User: The target is the EIIB domain of the glucose-specific PTS component EIICB from Salmonella typhimurium: SEMAPALVAAFGGKENITNLDACITRLRVSVADVAKVDQAGLKKLGAAGVVVAGSGVQAIFGTKSDNLKTEMDEYIRNS

The starting nanobody is: EVQLVESGGRLVRTGGSLRLSCAASGDIGNIAITGWFRQAPGKEREVVAEIARASPRVWHADFVKGRFTISRDNAKNTVYLQMNSLKPEDTAVYYCAALLQNYDGLFYEHWGQGTQVTVSS

This is the structural model for those sequences.
């Protein structure tokens, strides 16, 4: 639960996140401005890798990705 | 060791349908997730869909949502990709891959050899 605010900040804040999804192995986040994404911060938060393609950012958290997405959704909704 | 064999790729017309199969053999009890990937010439390999072995969890990429469906038949140790409303952009080699539960759950470790899908006008 402490991770959700940090993850949202690392993607550049809730206003930078245009779509928040997760496959079974990765967070899959669309962003308005890729330059605002703190890729090193995502790795410090536990991502094994970060992949950027266009406005899409994939953070590799493995099978905990669904839980992280849910916590981020809740954080964004309540903030 | 796990072995994965894809089948079912062929030439189909735009708007057509096709079902791909991924038959798993060997030490399959350790498979946690099976995924379908595709790679068009000159493009990076991309994930199309994923299915968990031990739960109902599935995922489909947005570019195939509503058109492709991943499923499994545990009795046959086979994972399927039903492909409907095919477009020329779906032309690619399709691969299945397995992520094993004895690893961190981060990377797919075993890959099939691929099956070619070609969608014509």
């Amino acid at each position: 639960s402490e991770m959700a605010p940090a993850l949202v900040a690392a993607f550049g804040g809730k206003e930078n996140i245009t779509n928040l999804d997760a496959c079974i192995t990765r967070l899959r986040v669309s962003v308005a401005d890729v330059a605002k994404v703190d890729q090193a911060g995502l790795k410090k938060l536990g991502a094994a890798g970060v992949v950027v393609a266009g406005s899409g950012v994939q953070a590799i958290f493995g099978t905990k990705s669904d839980n992280l997405k849910t916590e981020m959704d809740e954080y964004i909704r309540n903030s | 060791e796990v072995q994965l064999v894809e089948s079912g790729g062929r030439l189909v017309r735009t708007g057509g349908s096709l079902r791909l199969s991924c038959a798993a053999s060997g030490d399959i009890g350790n498979i946690a997730i099976t995924g379908w990937f595709r790679q068009a010439p000159g493009k990076e390999r991309e994930v199309v869909a994923e299915i968990a072995r031990a739960s109902p969890r599935v995922w489909h990429a947005d570019f195939v949502k509503g058109r492709f469906t991943i499923s499994r038949d545990n009795a046959k140790n086979t994972v399927y990709l039903q492909m409907n409303s095919l477009k020329p952009e779906d032309t690619a080699v399709y691969y299945c891959a397995a992520l094993l539960q004895n690893y961190d759950g981060l990377f797919y470790e075993h890959w099939g050899q691929g099956t070619q899908v070609t969608v014509s006008s």

Where do they meet?

Advisor: The site centers on the target's C23-I24-T25 loop and neighboring strands. Nanobody CDR1 and CDR2 meet the loop, while CDR3 reaches target A48 and I60. Numbering runs sequentially along each chain, not by an antibody scheme. All structures and binding outcomes here are computed, not measured.

User: What does R57→W + W59→Y + L106→M + F107→I do to the nanobody?

Advisor: In CDR2, R57 touches target I24 and salt-bridges to D66, while W59 hydrogen-bonds to target D21 and covers A22, C23 and R28. In CDR3, L106 and F107 touch target A48, and L106 also reaches target I60. Predicted affinity decreases sharply. No reliable pose emerges, so no single mutation can be blamed.

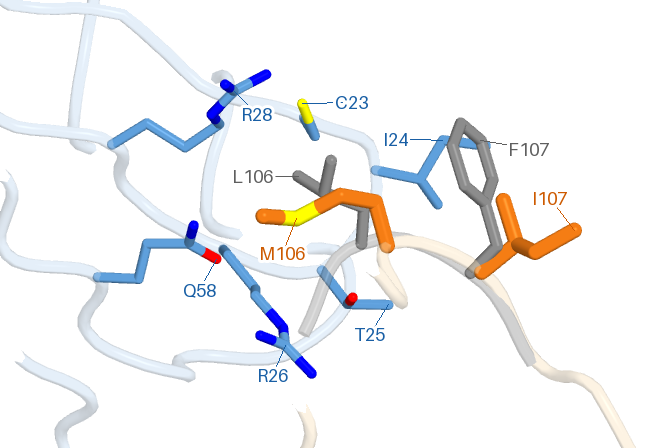
L106→M + F107→I near target C23, I24, T25, R26, R28 and Q58, with the old binder overlaid on the new pose (old side chains gray, new orange, target blue). In every panel, a dashed line is a polar contact in that particular model; some don't hold up in repeat predictions, and the text doesn't count them.

User: What about I33→M + E50→H?

Advisor: I33 in CDR1 rests on target I24. E50 in CDR2 lies against target C23 and I24, hydrogen-bonding to the I24 backbone and T25. This design ranks far lower and cannot be placed confidently. Histidine probably cannot reproduce the carboxylate's bonds, though methionine may contribute.

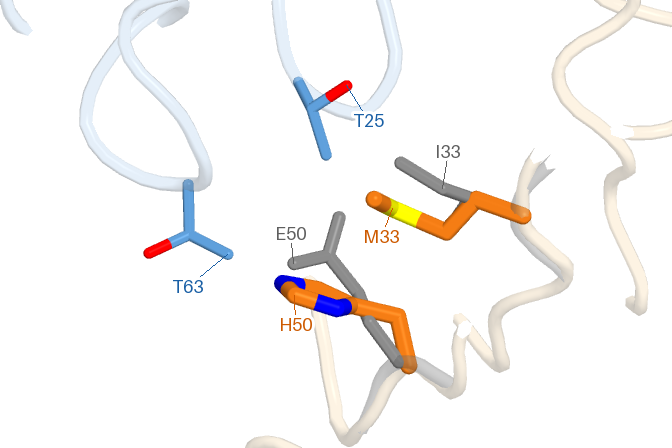
E50→H + I33→M near target T25 and T63, old binder overlaid.

User: And Y103→P + Y108→T?

Advisor: Neither CDR3 tyrosine steadily touches the target. The ranking is about level. The new residues also make no steady contact, but the pose shifts: I33 gains target T25 and T63, F37 gains target R26, and L106 loses target A48.

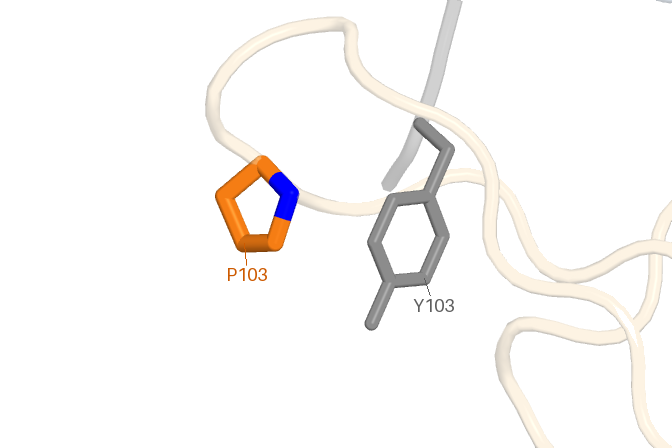
Y103→P, old binder overlaid, with no target residue close enough to draw.

User: How does V58→T fare?

Advisor: V58 in CDR2 has no lasting contact. Predicted affinity is essentially unchanged, so the starting design remains the baseline. Threonine only grazes target I24, probably too lightly to matter.

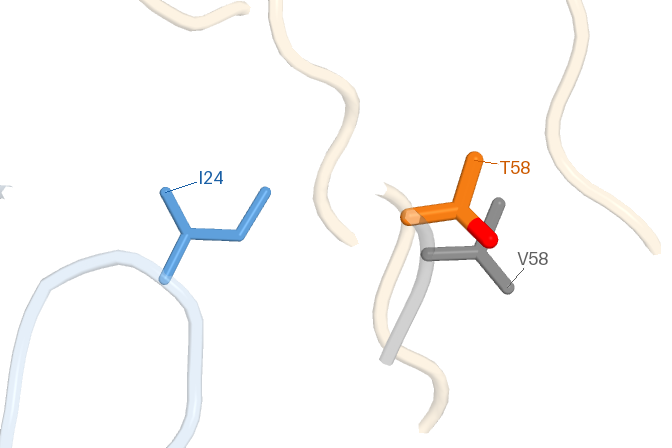
V58→T beside target I24.

User: What about E50→F + W59→N + F107→I?

Advisor: E50 bonds to the target loop, W59 covers target A22, C23 and R28, and F107 touches target A48. The design is expected to be a much weaker binder, with no dependable pose. Phenylalanine lacks glutamate's hydrogen-bond acceptors and asparagine lacks tryptophan's broad face, and either could matter.

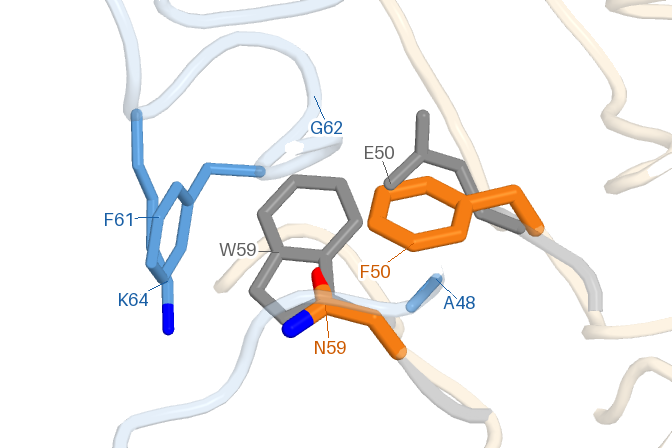
E50→F + W59→N near target A48, F61, G62 and K64, old binder overlaid.

User: And E50→V + R57→Y + W59→L + F107→T?

Advisor: The three CDR2 residues make polar links to target T25, D66 and D21 respectively, and F107 meets target A48. The design ranks far lower. Its placement is uncertain, plausibly because so many anchors disappear together.

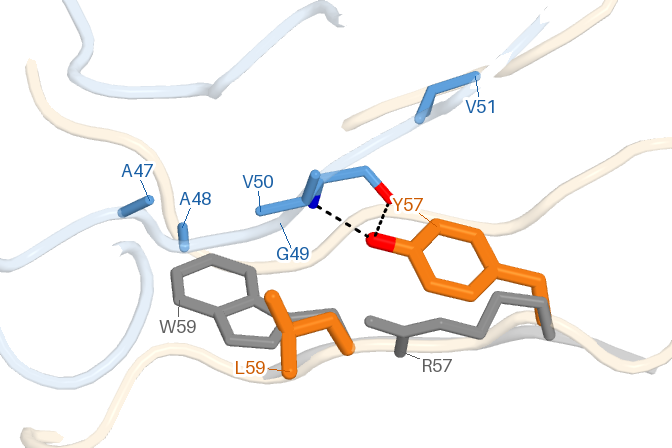
W59→L + R57→Y near target A47 through V51, old binder overlaid.

User: What happens with E50→R + W59→Y + G105→T?

Advisor: E50 and W59 both lie against target C23, while G105 in CDR3 skims target T25, G62 and T63. Predicted affinity decreases greatly, and no convincing pose forms. Arginine puts a long, positive donor where an acceptor sat, a likely mismatch, though its effect is not isolated.

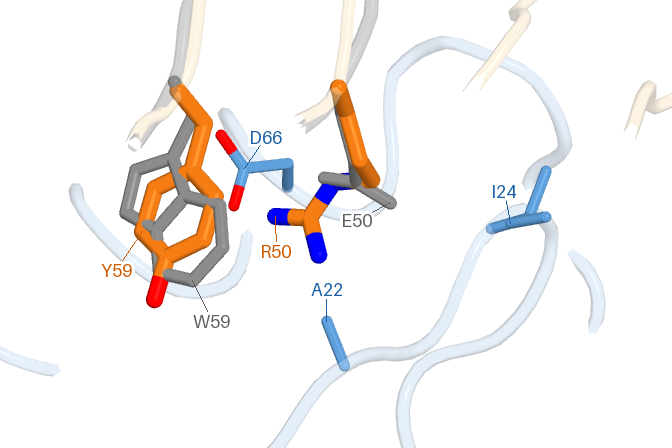
E50→R + W59→Y near target A22, I24 and D66, old binder overlaid.

User: How about I33→V + L100→T?

Advisor: I33 touches target I24, and L100 in CDR3 has no steady partner. This design ranks higher and becomes the baseline. V33 keeps its contact, and T100 stays off the interface. E50 now presses against target T25, L106 reaches target F61, and G105 forms a backbone-to-backbone hydrogen bond with target T63. Smaller side chains may let the loops settle closer, but neither mutation earns sole credit.

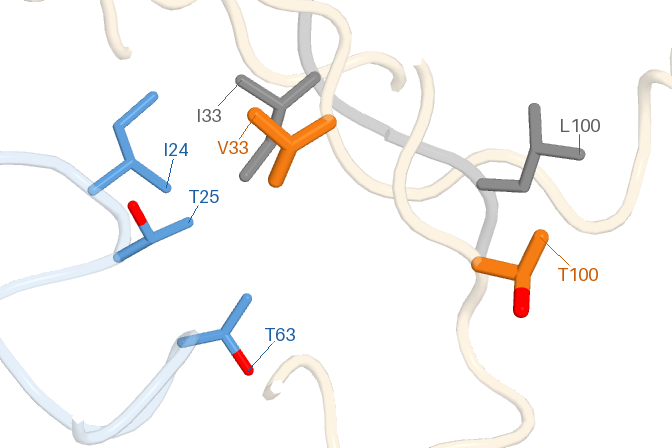
I33→V + L100→T with target I24, T25 and T63.

User: And F107→L?

Advisor: F107 sits against target A48. The design is expected to be a stronger binder, and the mutation carries forward. Leucine touches the same alanine, so the contacts do not explain the gain.

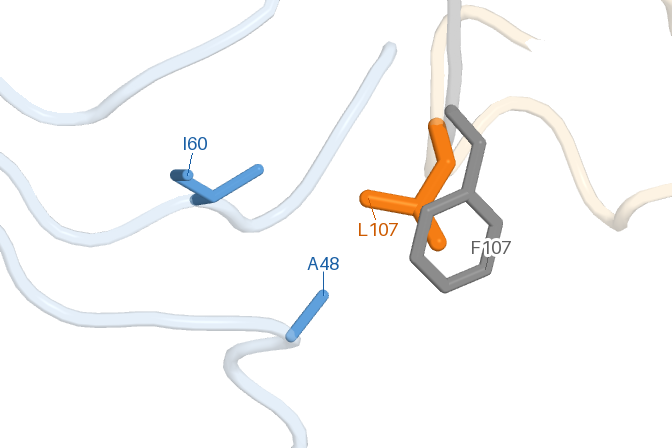
F107→L with target A48 and I60.

User: What does I51→M do?

Advisor: I51 in CDR2 only brushes target I24. The ranking hardly moves, and the baseline stays. Methionine is equally peripheral, which may explain the tolerance.

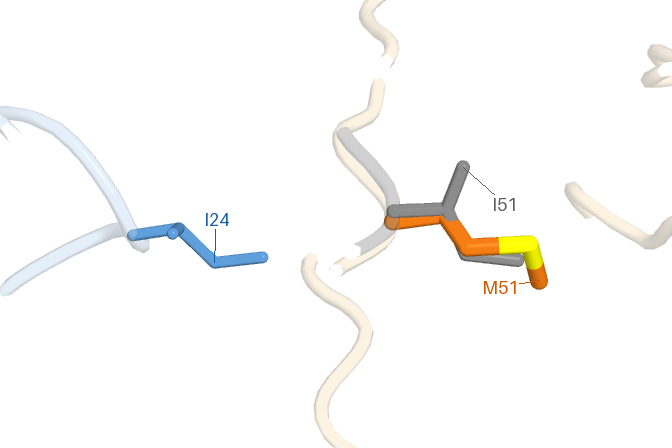
I51→M beside target I24.

User: What about N30→S + A32→E + A52→T + Y108→T?

Advisor: N30 and A32 in CDR1 lack steady contacts, A52 in CDR2 grazes target I24, and Y108 touches target T25 in this baseline. Predicted affinity increases, and all four carry forward.

T52 now fits against target I24, while the other three make no steady contact. The pose shifts, bringing framework F37 and E44 onto target R26 and A53. W59 gains a hydrogen bond to the target A22 backbone as R57 loses one. The R57 salt bridge to target D66 and the G105 bond to target T63 also go. Threonine's extra bulk against a hydrophobic side chain may help, though it is not tested alone.

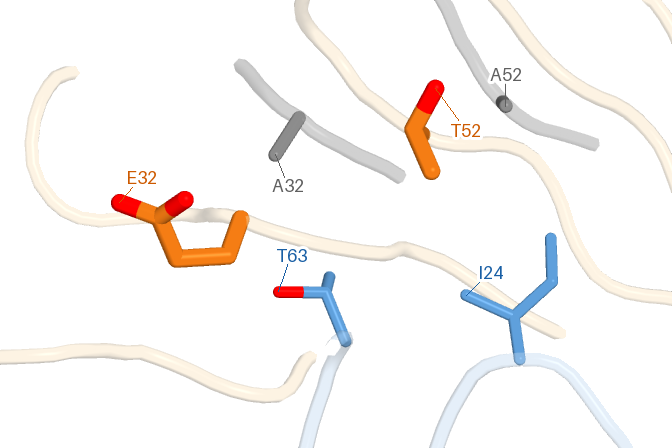
A52→T + A32→E with target I24 and T63.

User: And T52→I?

Advisor: T52 rests on target I24. The design ranks about the same, so threonine stays. Isoleucine keeps that contact and adds target T63, while L107 picks up target A48. Either beta-branched side chain seems sufficient, suggesting the hydroxyl is dispensable.

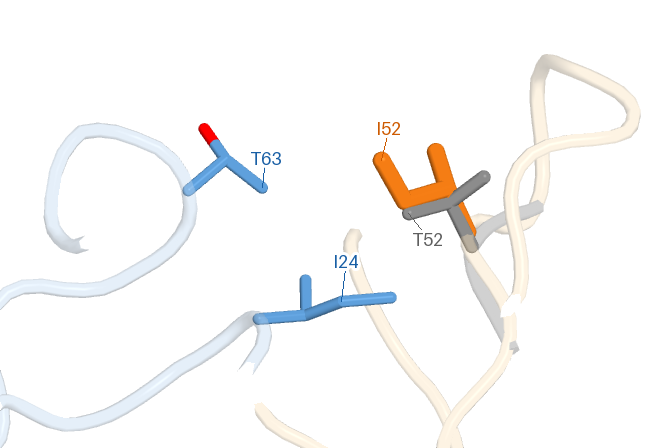
T52→I with target I24 and T63.

User: How does T52→S + V58→T + T100→V + N102→D fare?

Advisor: T52 lies against target I24, V58 skims it, and CDR3's T100 and N102 have no steady partners. This is expected to be a weaker binder and is dropped. S52 and T58 only graze target I24, and V100 and D102 stay clear. L107 loses target F61, although V47 gains target R28 and R57 regains target D66. Losing threonine's methyl at 52 is a plausible cause, but the other mutations could contribute.

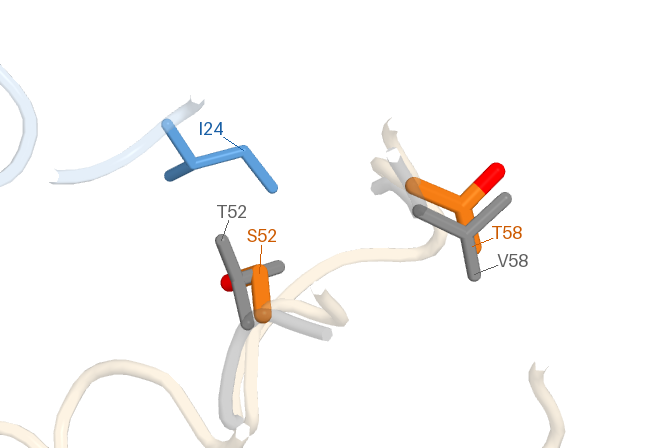
T52→S + V58→T beside target I24.

User: What about P56→S + Q101→R + N102→D?

Advisor: P56 in CDR2 and the two CDR3 residues make no steady contact. The design ranks slightly higher and becomes the baseline. The replacements also stay off the target, but R57 gains a hydrogen bond to the target T63 backbone. Removing the neighboring proline may let it adjust.

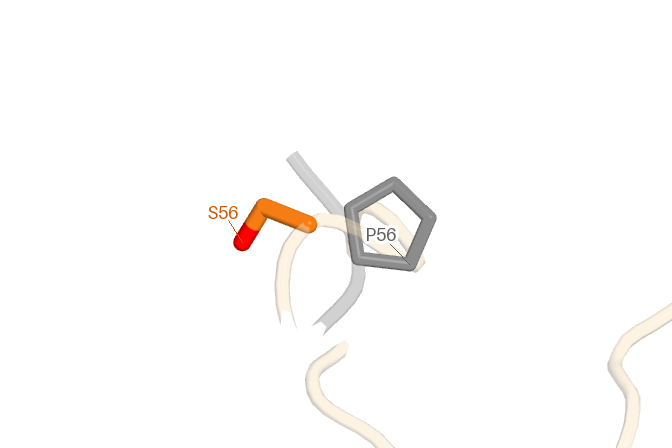
P56→S, with no target residue close enough to draw.

User: And E50→T + R57→W + L99→Y?

Advisor: E50 hydrogen-bonds to the backbone of target I24 and T25, R57 contacts target I24 and T63, and CDR3's L99 touches target T25 and I60. Predicted affinity decreases steeply, so the baseline stands. In a different pose, T50 bonds to the target A48 backbone and W57 meets target Q39 and K43. Y99 hydrogen-bonds to target T25 and touches R26 and I60. CDR2 has left the loop, perhaps because threonine is too short to replace glutamate.

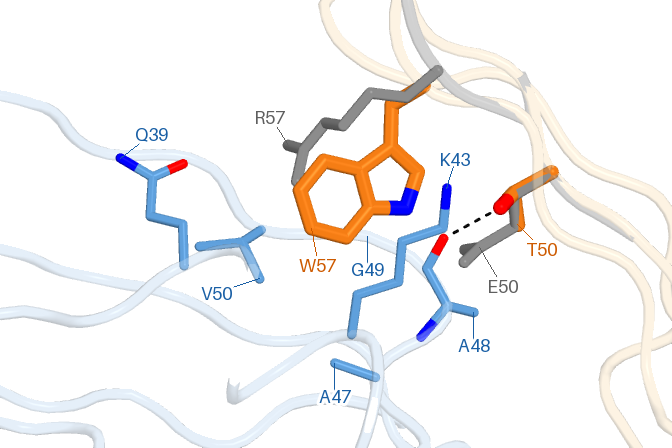
E50→T + R57→W near target Q39, K43 and A47 through V50, old binder overlaid.

User: Which design is best overall?

Advisor: It carries N30→S + A32→E + I33→V + A52→T + P56→S + L100→T + Q101→R + N102→D + F107→L + Y108→T. It ranks far higher than the start, with a confidently predicted interface: EVQLVESGGRLVRTGGSLRLSCAASGDIGSIEVTGWFRQAPGKEREVVAEITRASSRVWHADFVKGRFTISRDNAKNTVYLQMNSLKPEDTAVYYCAALTRDYDGLLTEHWGQGTQVTVSS

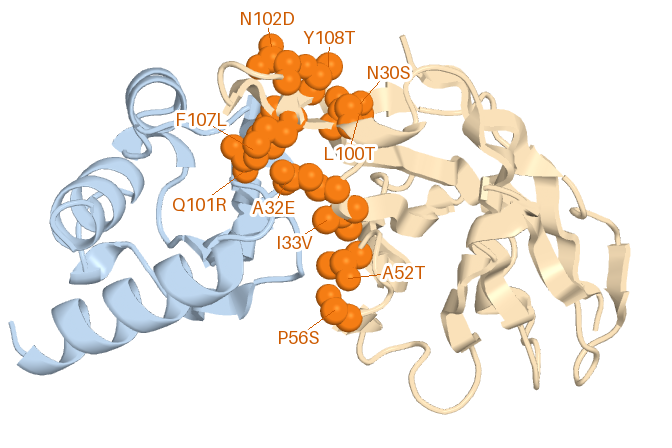
The final complex, with the target pale blue, the binder pale orange and mutated side chains as orange spheres.

User: What does this target want from a binder?

Advisor: The predictions favor glutamate at binder position 50, hydrogen-bonding to target I24 and T25, surrounded by close packing. That packing comes from compact V33, a beta-branched residue at 52, the long arm of R57 and the broad ring of W59. Alongside, hydrophobic L99 covers target T25 and I60, acidic E109 pairs with target R26, and framework F37 and V47 meet target R26 and R28. Leucine is favored over phenylalanine at 107.

The predictions argue against replacing E50, R57 or W59. Every design that does so ranks far lower, although none changes one alone. Serine at 52 also looks unfavorable, with the same caveat.